# Refining an antibody against a mycobacterial metal transport protein

How can an antibody grip a small surface that mixes charged side chains, exposed backbone and a few greasy patches? The target is a putative heavy metal transport/detoxification protein from Mycobacterium, possibly just one domain of it. Every structure and outcome here is computed, and none is measured.

Target sequence: MTQQTFAVTGLRCGGCVDTVKQVLLKLDGVKDVDVTLQTAAASSVRIETDRLLEQQRVQEALATKGDFQIQP

Starting antibody Fv: VH: EVKLVESGGGLVQPGGSLRLACATSGFTFSKYSMSWVRQPPGKALEWLGFILNEKYNDTTEYSASVKGRFTISRDNSQSSLYLQMNTLRAEDSATYYCARDLSEDFGIFDYWGQGTLVTVSA VL: DIVMTQSPSSLAVSAGEKVTMNCKSSQSLLLEFFDKNYLAWYQQKPGQSPKLLIYWASTRHSGVPDRFTGSGSGTDFALTISSVQAEDLAVYYCKQYFDLFTFGGGTKLEIK

This is the structural model for those sequences.
Amino acid sequence: MTQQTFAVTGLRCGGCVDTVKQVLLKLDGVKDVDVTLQTAAASSVRIETDRLLEQQRVQEALATKGDFQIQP
Amino acid sequence: EVKLVESGGGLVQPGGSLRLACATSGFTFSKYSMSWVRQPPGKALEWLGFILNEKYNDTTEYSASVKGRFTISRDNSQSSLYLQMNTLRAEDSATYYCARDLSEDFGIFDYWGQGTLVTVSA
Amino acid sequence: DIVMTQSPSSLAVSAGEKVTMNCKSSQSLLLEFFDKNYLAWYQQKPGQSPKLLIYWASTRHSGVPDRFTGSGSGTDFALTISSVQAEDLAVYYCKQYFDLFTFGGGTKLEIK
């Protein structure tokens, strides 16, 4: 099991947090998602996976459900 | 017994400032997110902004109608919530309520104060 | 912003009658994976602060009488009072809490 953490902007409340969790839990290999919400800055999104996921793949998944942007 | 008591309302001129307070008791204040909500006389409720609990470092967010003019703060040692209102306008006249959020899933207001009246008039 | 539209704006019924009032959101409040609808109902009696009635669209808050039922999903929601009592005279507000928070315009219930 591997952990990857992304800084993601665009999350403003509980619905956004749960949307991000939903999107990422649907990706192959993702076992758990933890979000620490920050409305004025990038939120911390930590995923537990059985393989490393490419940032582009994660960003594409997030983009299907909102204006969520992974920061460098 | 959970209690929320707003204070600081009154008459103020357009362009003026006012600071509202919400004194709380009967619960561990720092563990709860809080919101401010207003209601102009005879009109609907309008959410103004929230301040999250200490787990989220007291993060704030505001409705578009007040962003940039209003500031929400909290003093966890005094179990108190505040609303600083600047550049007040006639349309800001309303009863102002503080509300406690029920849980980690923000947006479920289980306790409300009695409200404090703000009148913005020349 | 998510716009919440309530209908009717007011209604009057006799005690004991069944009433249904509606709330519509400009976008879905349903998160299918978790089966959550981010909608709450509040009651505000004359001269009083609002009180929480329903959250998650259909979950009754503690102490709320069984005659109050929340229903609906997605964009269309309803509050039903199965047998209206005199103390139910109030304005009823729906509120979304999916993306920030927005109240509807309210439905005023009067008892004939």

Antibody residues carry H: for the heavy chain or L: for the light chain, while target residues have no prefix. Numbering is sequential along each chain.

The site comprises a helix running from Gly14 to Lys26, the preceding loop with Arg12 and Cys13, and another loop bearing Leu37, Thr39 and Ala40. Each trial is compared with the parent, meaning the best design so far.

## Trial 1: L:Phe98 to Tyr

In CDR-L3, L:Phe98 rests against Gly15, and their backbones share a hydrogen bond. Changing it to Tyr is expected to reduce affinity. The variant has no reliably modelled pose, so its contacts are unknown. The added hydroxyl may be hard to accommodate so close to the helix.

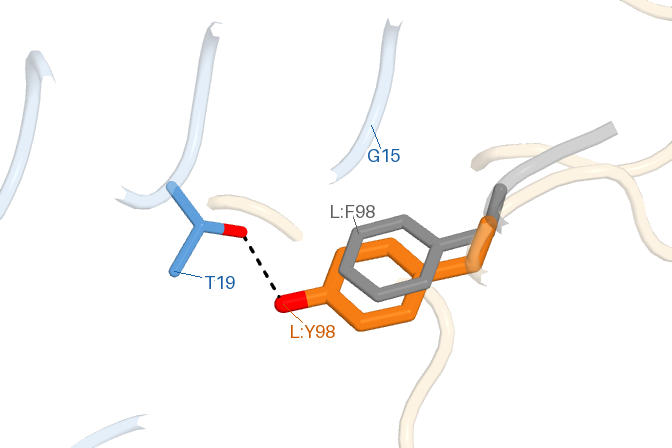
L:Phe98 to Tyr near Gly15 and Thr19, with the old side chain gray, the new one orange and target residues blue. Each close-up shows one of several predicted models, with close polar atoms joined by dashes; the text goes by what most predictions agree on, which may be fewer bonds.

## Trial 2: H:Glu104 to Ile, H:Phe106 to Ser and L:Phe33 to Gly

H:Glu104 has no lasting target contact, while its CDR-H3 neighbour H:Phe106 touches Gly14 and Leu37. In CDR-L1, L:Phe33 covers Gln22, Leu25 and Lys26 and makes a backbone hydrogen bond to Gln22.

The combination underperforms badly in silico, and its placement is uncertain. Removing two contacting rings is a plausible cause, though the three effects cannot be separated.

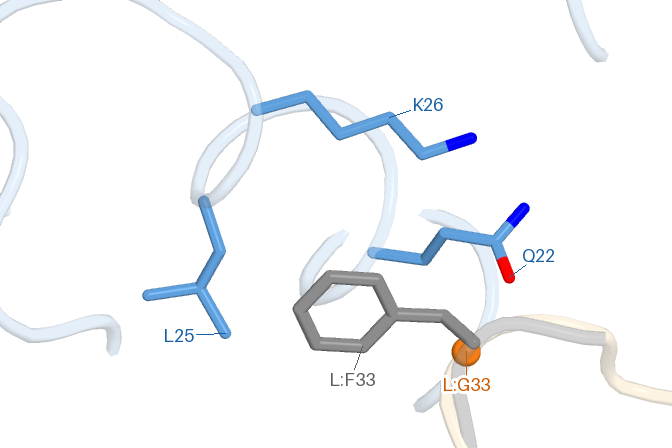
L:Phe33 to Gly, drawn on the parent's pose with Gln22, Leu25 and Lys26.

## Trial 3: L:Tyr97 to Met

L:Tyr97, in CDR-L3, only grazes Gly15. Methionine here is expected to enhance affinity, and this design becomes the parent.

L:Met97 is equally remote from the target. Elsewhere, H:Phe50 meets Cys13 and L:Glu32 gains a backbone hydrogen bond to Gln22, while L:Phe98 loses its hold on Gly15. The benefit is probably indirect, perhaps through how the loop settles.

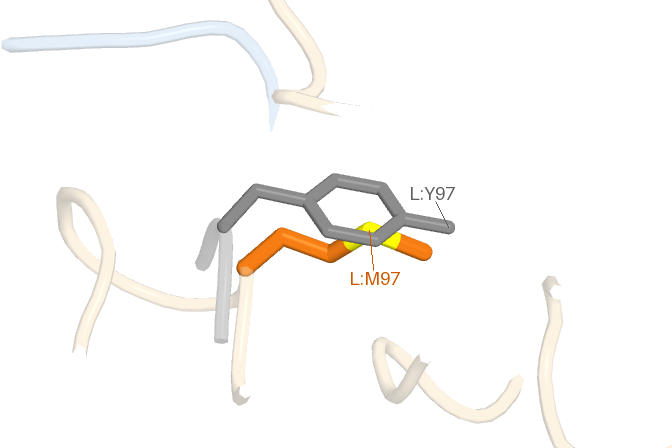
L:Tyr97 to Met, with no target residue near enough to draw.

## Trial 4: L:Phe34 to Asn

L:Phe34 in CDR-L1 lies across Asp18, Lys21 and Gln22. With Asn in its place, predicted affinity falls sharply and no dependable pose emerges. This parent seems to rely on the ring to cover the helix, which a short amide cannot do as well.

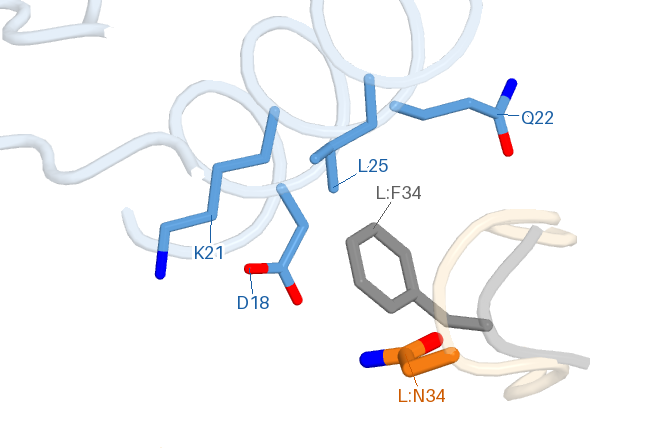
L:Phe34 to Asn, drawn on the parent's pose with Asp18, Lys21, Gln22 and Leu25.

## Trial 5: L:Leu31 to Ser

L:Leu31, also in CDR-L1, nestles among Asp18, Thr19 and Gln22. The Ser variant underperforms by a wide margin in silico and cannot be placed with confidence. Even polar residues have carbon atoms to pack against, and serine is probably too short to fill the space between them.

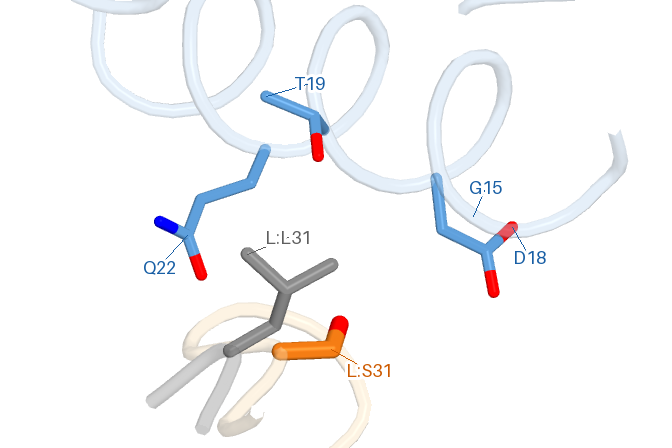
L:Leu31 to Ser, drawn on the parent's pose with Gly15, Asp18, Thr19 and Gln22.

## Trial 6: L:Met97 to Gln

L:Met97 makes only glancing contact with Gly15. Glutamine is expected to reduce affinity greatly, and the pose becomes uncertain. Target contacts do not explain this. Because Gln is similar in size to Met but more polar, the position may need a hydrophobic group to support the loop.

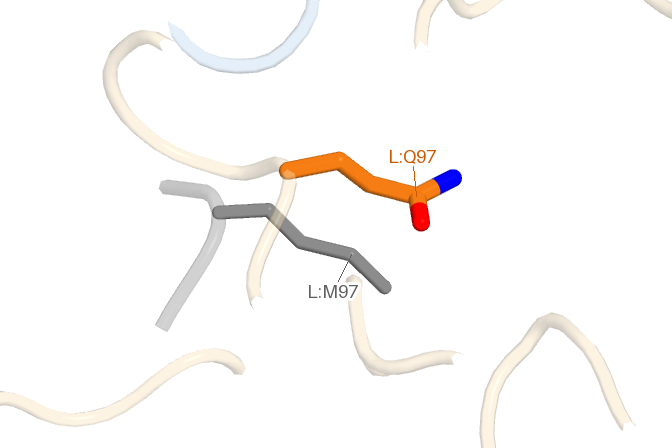
L:Met97 to Gln, with no target residue within drawing range.

## Trial 7: H:Phe106 to Tyr, L:Phe34 to Asn and L:Phe98 to Val

In this parent, H:Phe106 contacts Gly14 and Asp18, and L:Phe34 spans Asp18, Lys21 and Gln22. L:Phe98 just brushes Cys13, Gly15, Cys16 and Thr19. The triple mutant outperforms the parent in silico, so all three mutations are carried forward.

H:Tyr106 keeps the ring's contacts and adds a hydrogen bond to Asp18, while L:Val98 bonds to Cys16 backbone to backbone. L:Asn34 hardly reaches Asp18, but L:Phe33 now covers Asp18 and Lys21, and framework residue H:Glu61 meets Arg12.

No single mutation can take the credit. Still, the takeover by L:Phe33 may explain why Asn, so costly alone, is tolerated here.

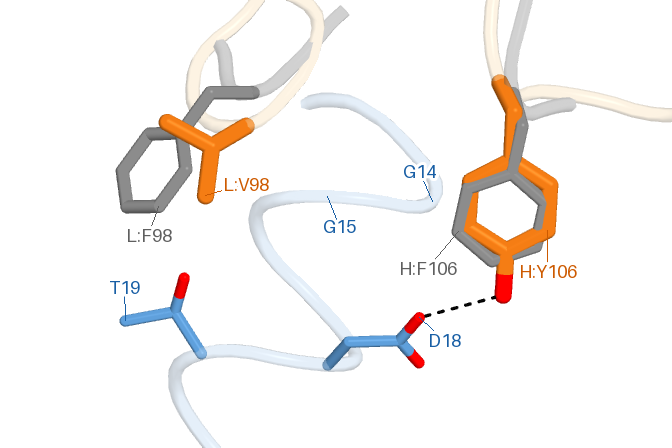
H:Phe106 to Tyr and L:Phe98 to Val, with Gly14, Gly15, Asp18 and Thr19.

## Trial 8: H:Asp105 to Thr

H:Asp105 in CDR-H3 touches Gly14, with a hydrogen bond between their backbones. In the starting design it also sat near the like-charged Asp18. Threonine is expected to enhance affinity, giving a new parent.

H:Thr105 retains that bond, adds another to the Gly14 backbone and packs against Leu37, although H:Thr59 loses contact with Thr39. Its hydroxyl and methyl groups seem suited to this mixed surface, and removing a negative charge may also help.

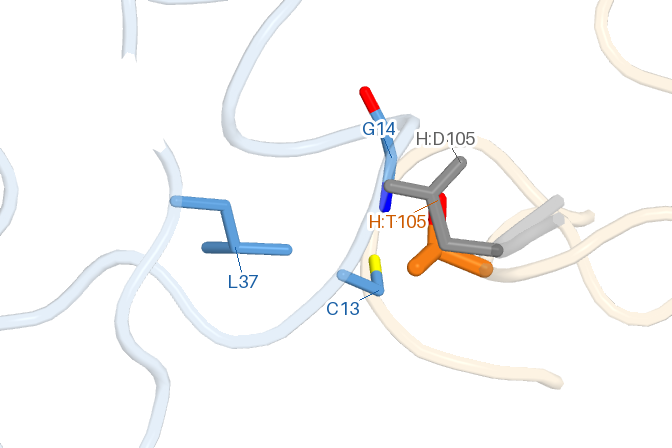
H:Asp105 to Thr beside Cys13, Gly14 and Leu37.

## Trial 9: L:Phe33 to Leu

L:Phe33 now stretches over Asp18, Lys21, Gln22 and Leu25, with its backbone bonded to Gln22. The Leu variant underperforms in silico.

Leucine keeps only the Gln22 interactions. L:Glu32 also loses a hydrogen bond to Gln22, and L:Leu100 parts from Cys13. Hydrophobicity alone appears insufficient where a broad ring can cover several helix residues.

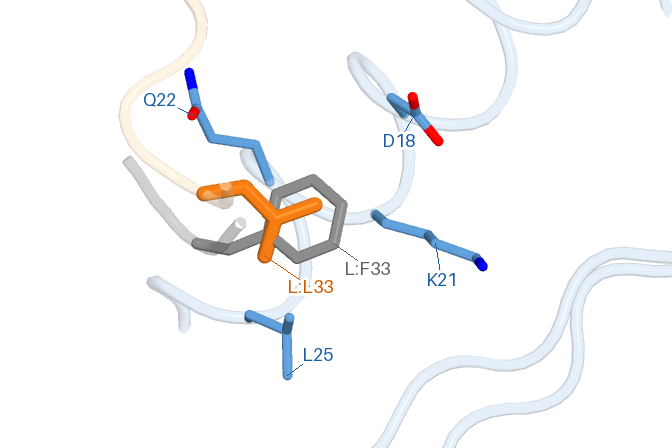
L:Phe33 to Leu facing Asp18, Lys21, Gln22 and Leu25.

## Trial 10: L:Leu100 to Gly

L:Leu100 in CDR-L3 leans on Arg12 and Cys13. Removing its side chain is expected to reduce affinity.

Glycine merely skims Arg12, Cys13 and Cys16. The heavy chain gains contacts with Thr39 and Gly15, while H:Tyr56 loses Leu37. These shifts apparently cannot offset the lost packing, and glycine may also loosen the loop.

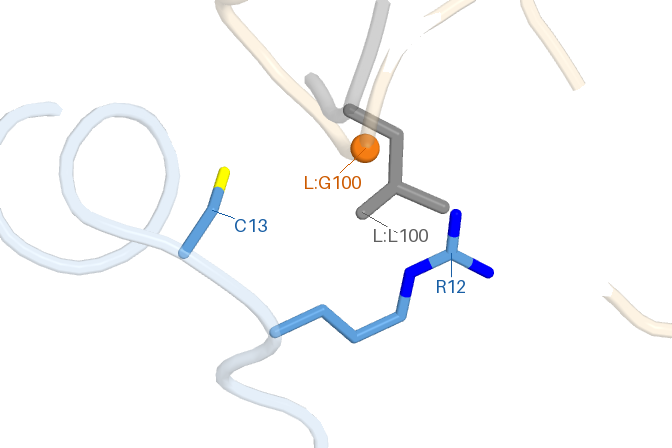
L:Leu100 to Gly next to Arg12 and Cys13.

## Trial 11: H:Tyr106 to Trp

H:Tyr106 sits against Gly14 and Asp18 and hydrogen bonds to the latter. With Trp, the design underperforms in silico.

Tryptophan preserves these interactions and even adds a hydrogen bond to the Gly14 backbone, so the contacts do not account for the result. The larger ring may simply fit less comfortably.

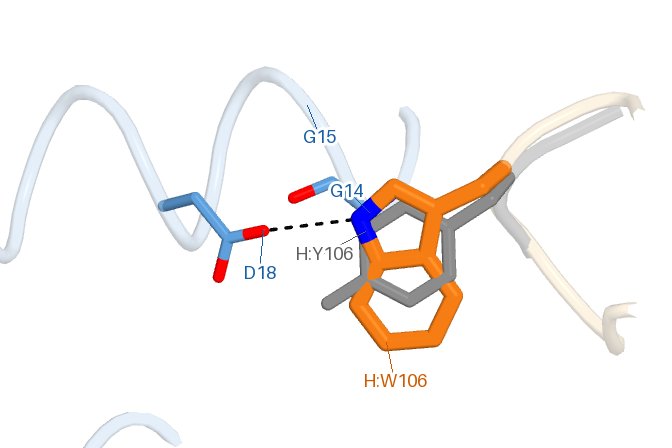
H:Tyr106 to Trp near Gly14, Gly15 and Asp18.

## Trial 12: H:Thr105 to His, L:Val98 to Asp and L:Leu100 to Gln

H:Thr105 hydrogen bonds to Gly14 and touches Leu37. L:Val98 now only skirts Cys13, Gly15, Cys16 and Thr19, while L:Leu100 contacts Arg12 and Cys13. Together, the mutations are expected to reduce affinity substantially.

H:His105 touches Gly14 and Leu37 but keeps only the bond between backbones. L:Asp98 bonds to Cys16 through its backbone, and L:Gln100 retains just Arg12. H:Phe50 gains contact with Cys13, and H:Thr60 with Thr39. Burying a charge at L:98 could be costly, but no cause is isolated.

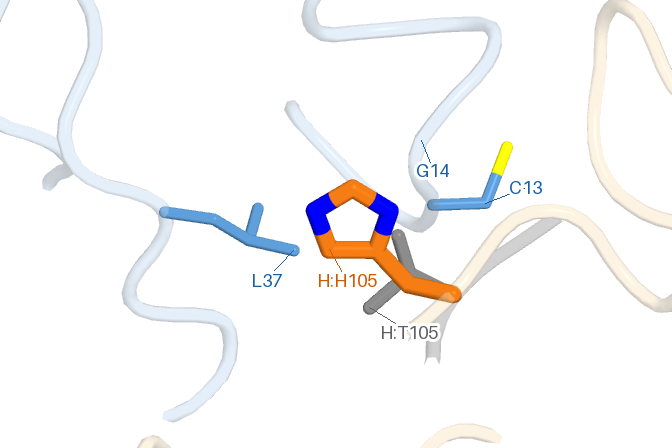
H:Thr105 to His beside Cys13, Gly14 and Leu37.

## Trial 13: H:Tyr106 to Ser

This mutation keeps a hydroxyl but removes the ring with which H:Tyr106 covers Gly14 and reaches Asp18. In silico, it underperforms severely.

Serine makes no stable target contact, although L:Val98 regains its backbone bond to Cys16. The ring probably both supplies packing and carries the hydroxyl within reach of Asp18.

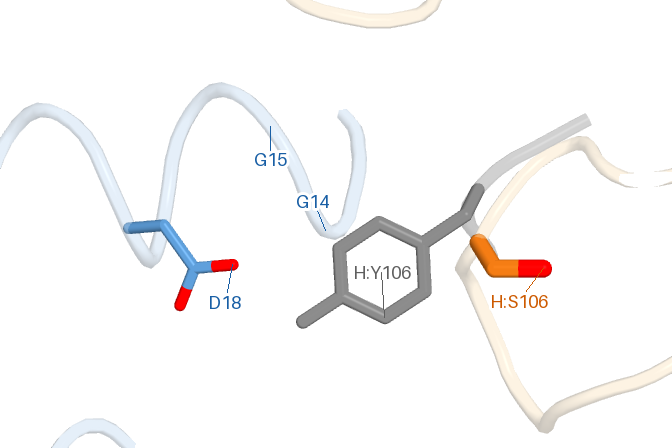
H:Tyr106 to Ser near Gly14, Gly15 and Asp18.

## Trial 14: H:Tyr106 to Leu and L:Val98 to Trp

H:Tyr106 engages Gly14 and Asp18, whereas L:Val98 lightly touches Cys13 and the start of the helix. A large drop in affinity is predicted for the pair, with no trustworthy pose. Leucine cannot hydrogen bond to Asp18 through its side chain, and tryptophan may crowd the helix. Either or both could be responsible.

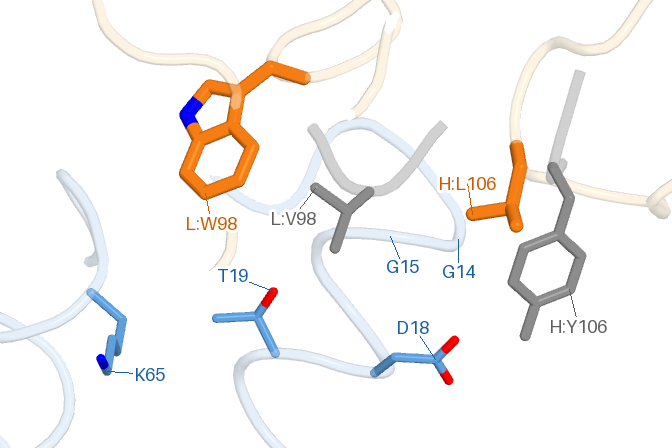
H:Tyr106 to Leu and L:Val98 to Trp, with Gly14, Gly15, Asp18, Thr19 and Lys65.

## Trial 15: H:Phe50 to Tyr and L:Met97 to Phe

H:Phe50 in CDR-H2 scarcely reaches Arg12 and Cys13, and L:Met97 remains marginal to Gly15. The double mutant outperforms the parent in silico, and both mutations are kept.

H:Tyr50 packs against Arg12 and hydrogen bonds to its backbone, while L:Phe97 stays peripheral. L:Val98 bonds to the Cys16 backbone, and L:Phe101 replaces L:Leu100 against Cys13. The new hydroxyl is an appealing explanation, but neither mutation is tested alone.

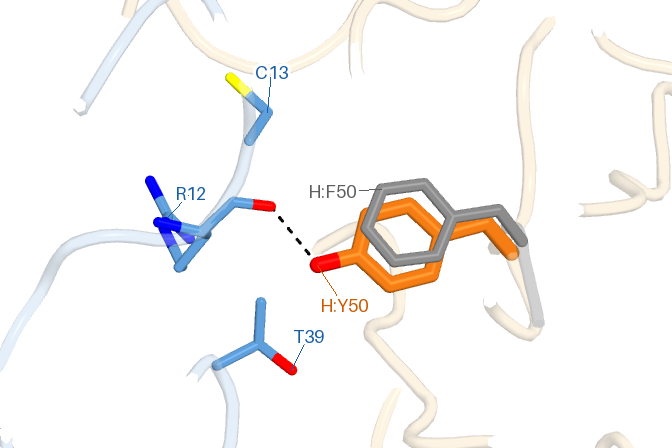
H:Phe50 to Tyr with Arg12, Cys13 and Thr39.

## The resulting design

The best design overall comes from trial 15. It has a confidently modelled interface and is expected to bind far more strongly than the starting antibody. It differs from that antibody by H:Tyr50, H:Thr105, H:Tyr106, L:Asn34, L:Phe97 and L:Val98.

Final Fv: VH: EVKLVESGGGLVQPGGSLRLACATSGFTFSKYSMSWVRQPPGKALEWLGYILNEKYNDTTEYSASVKGRFTISRDNSQSSLYLQMNTLRAEDSATYYCARDLSETYGIFDYWGQGTLVTVSA VL: DIVMTQSPSSLAVSAGEKVTMNCKSSQSLLLEFNDKNYLAWYQQKPGQSPKLLIYWASTRHSGVPDRFTGSGSGTDFALTISSVQAEDLAVYYCKQFVDLFTFGGGTKLEIK

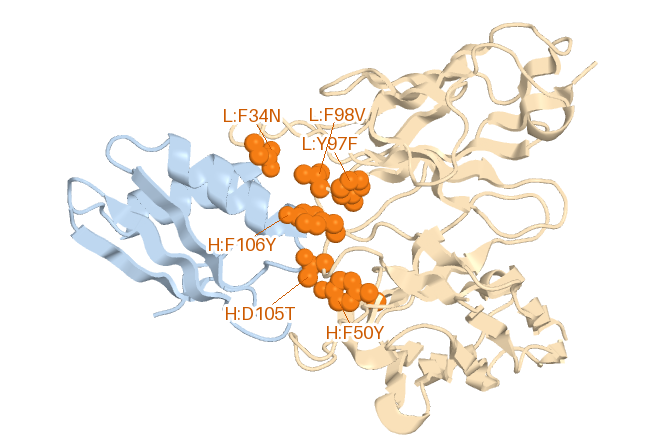
The final complex, with the target pale blue, the antibody pale orange and side chains that differ from the start as orange spheres.

## What this target wants from a binder

Along the helix, the predictions favor broad hydrophobic cover from L:Leu31 and L:Phe33, with H:Tyr106 and L:Tyr38 hydrogen bonding to Asp18. L:Glu32 adds a salt bridge to Lys26. At the helix's start, compact, uncharged H:Thr105 and L:Val98 bond to the backbone of Gly14 and Cys16.

Around Arg12, the favored design combines salt bridges from H:Glu61 and L:Asp99 with packing from H:Tyr50 and L:Leu100, while L:Phe101 covers Cys13. H:Leu52, H:Tyr56 and H:Thr59 hold the loop from Leu37 to Ala40. Met or Phe appears to suit L:97, despite little target contact.

The predictions argue against shrinking L:31, L:33 or L:100, placing Gln at L:97, or exchanging H:Tyr106 for something much smaller or bulkier. They also caution, less firmly, against large or charged residues at L:98, and against removing the ring at L:34 unless a neighbour can cover the helix in its place.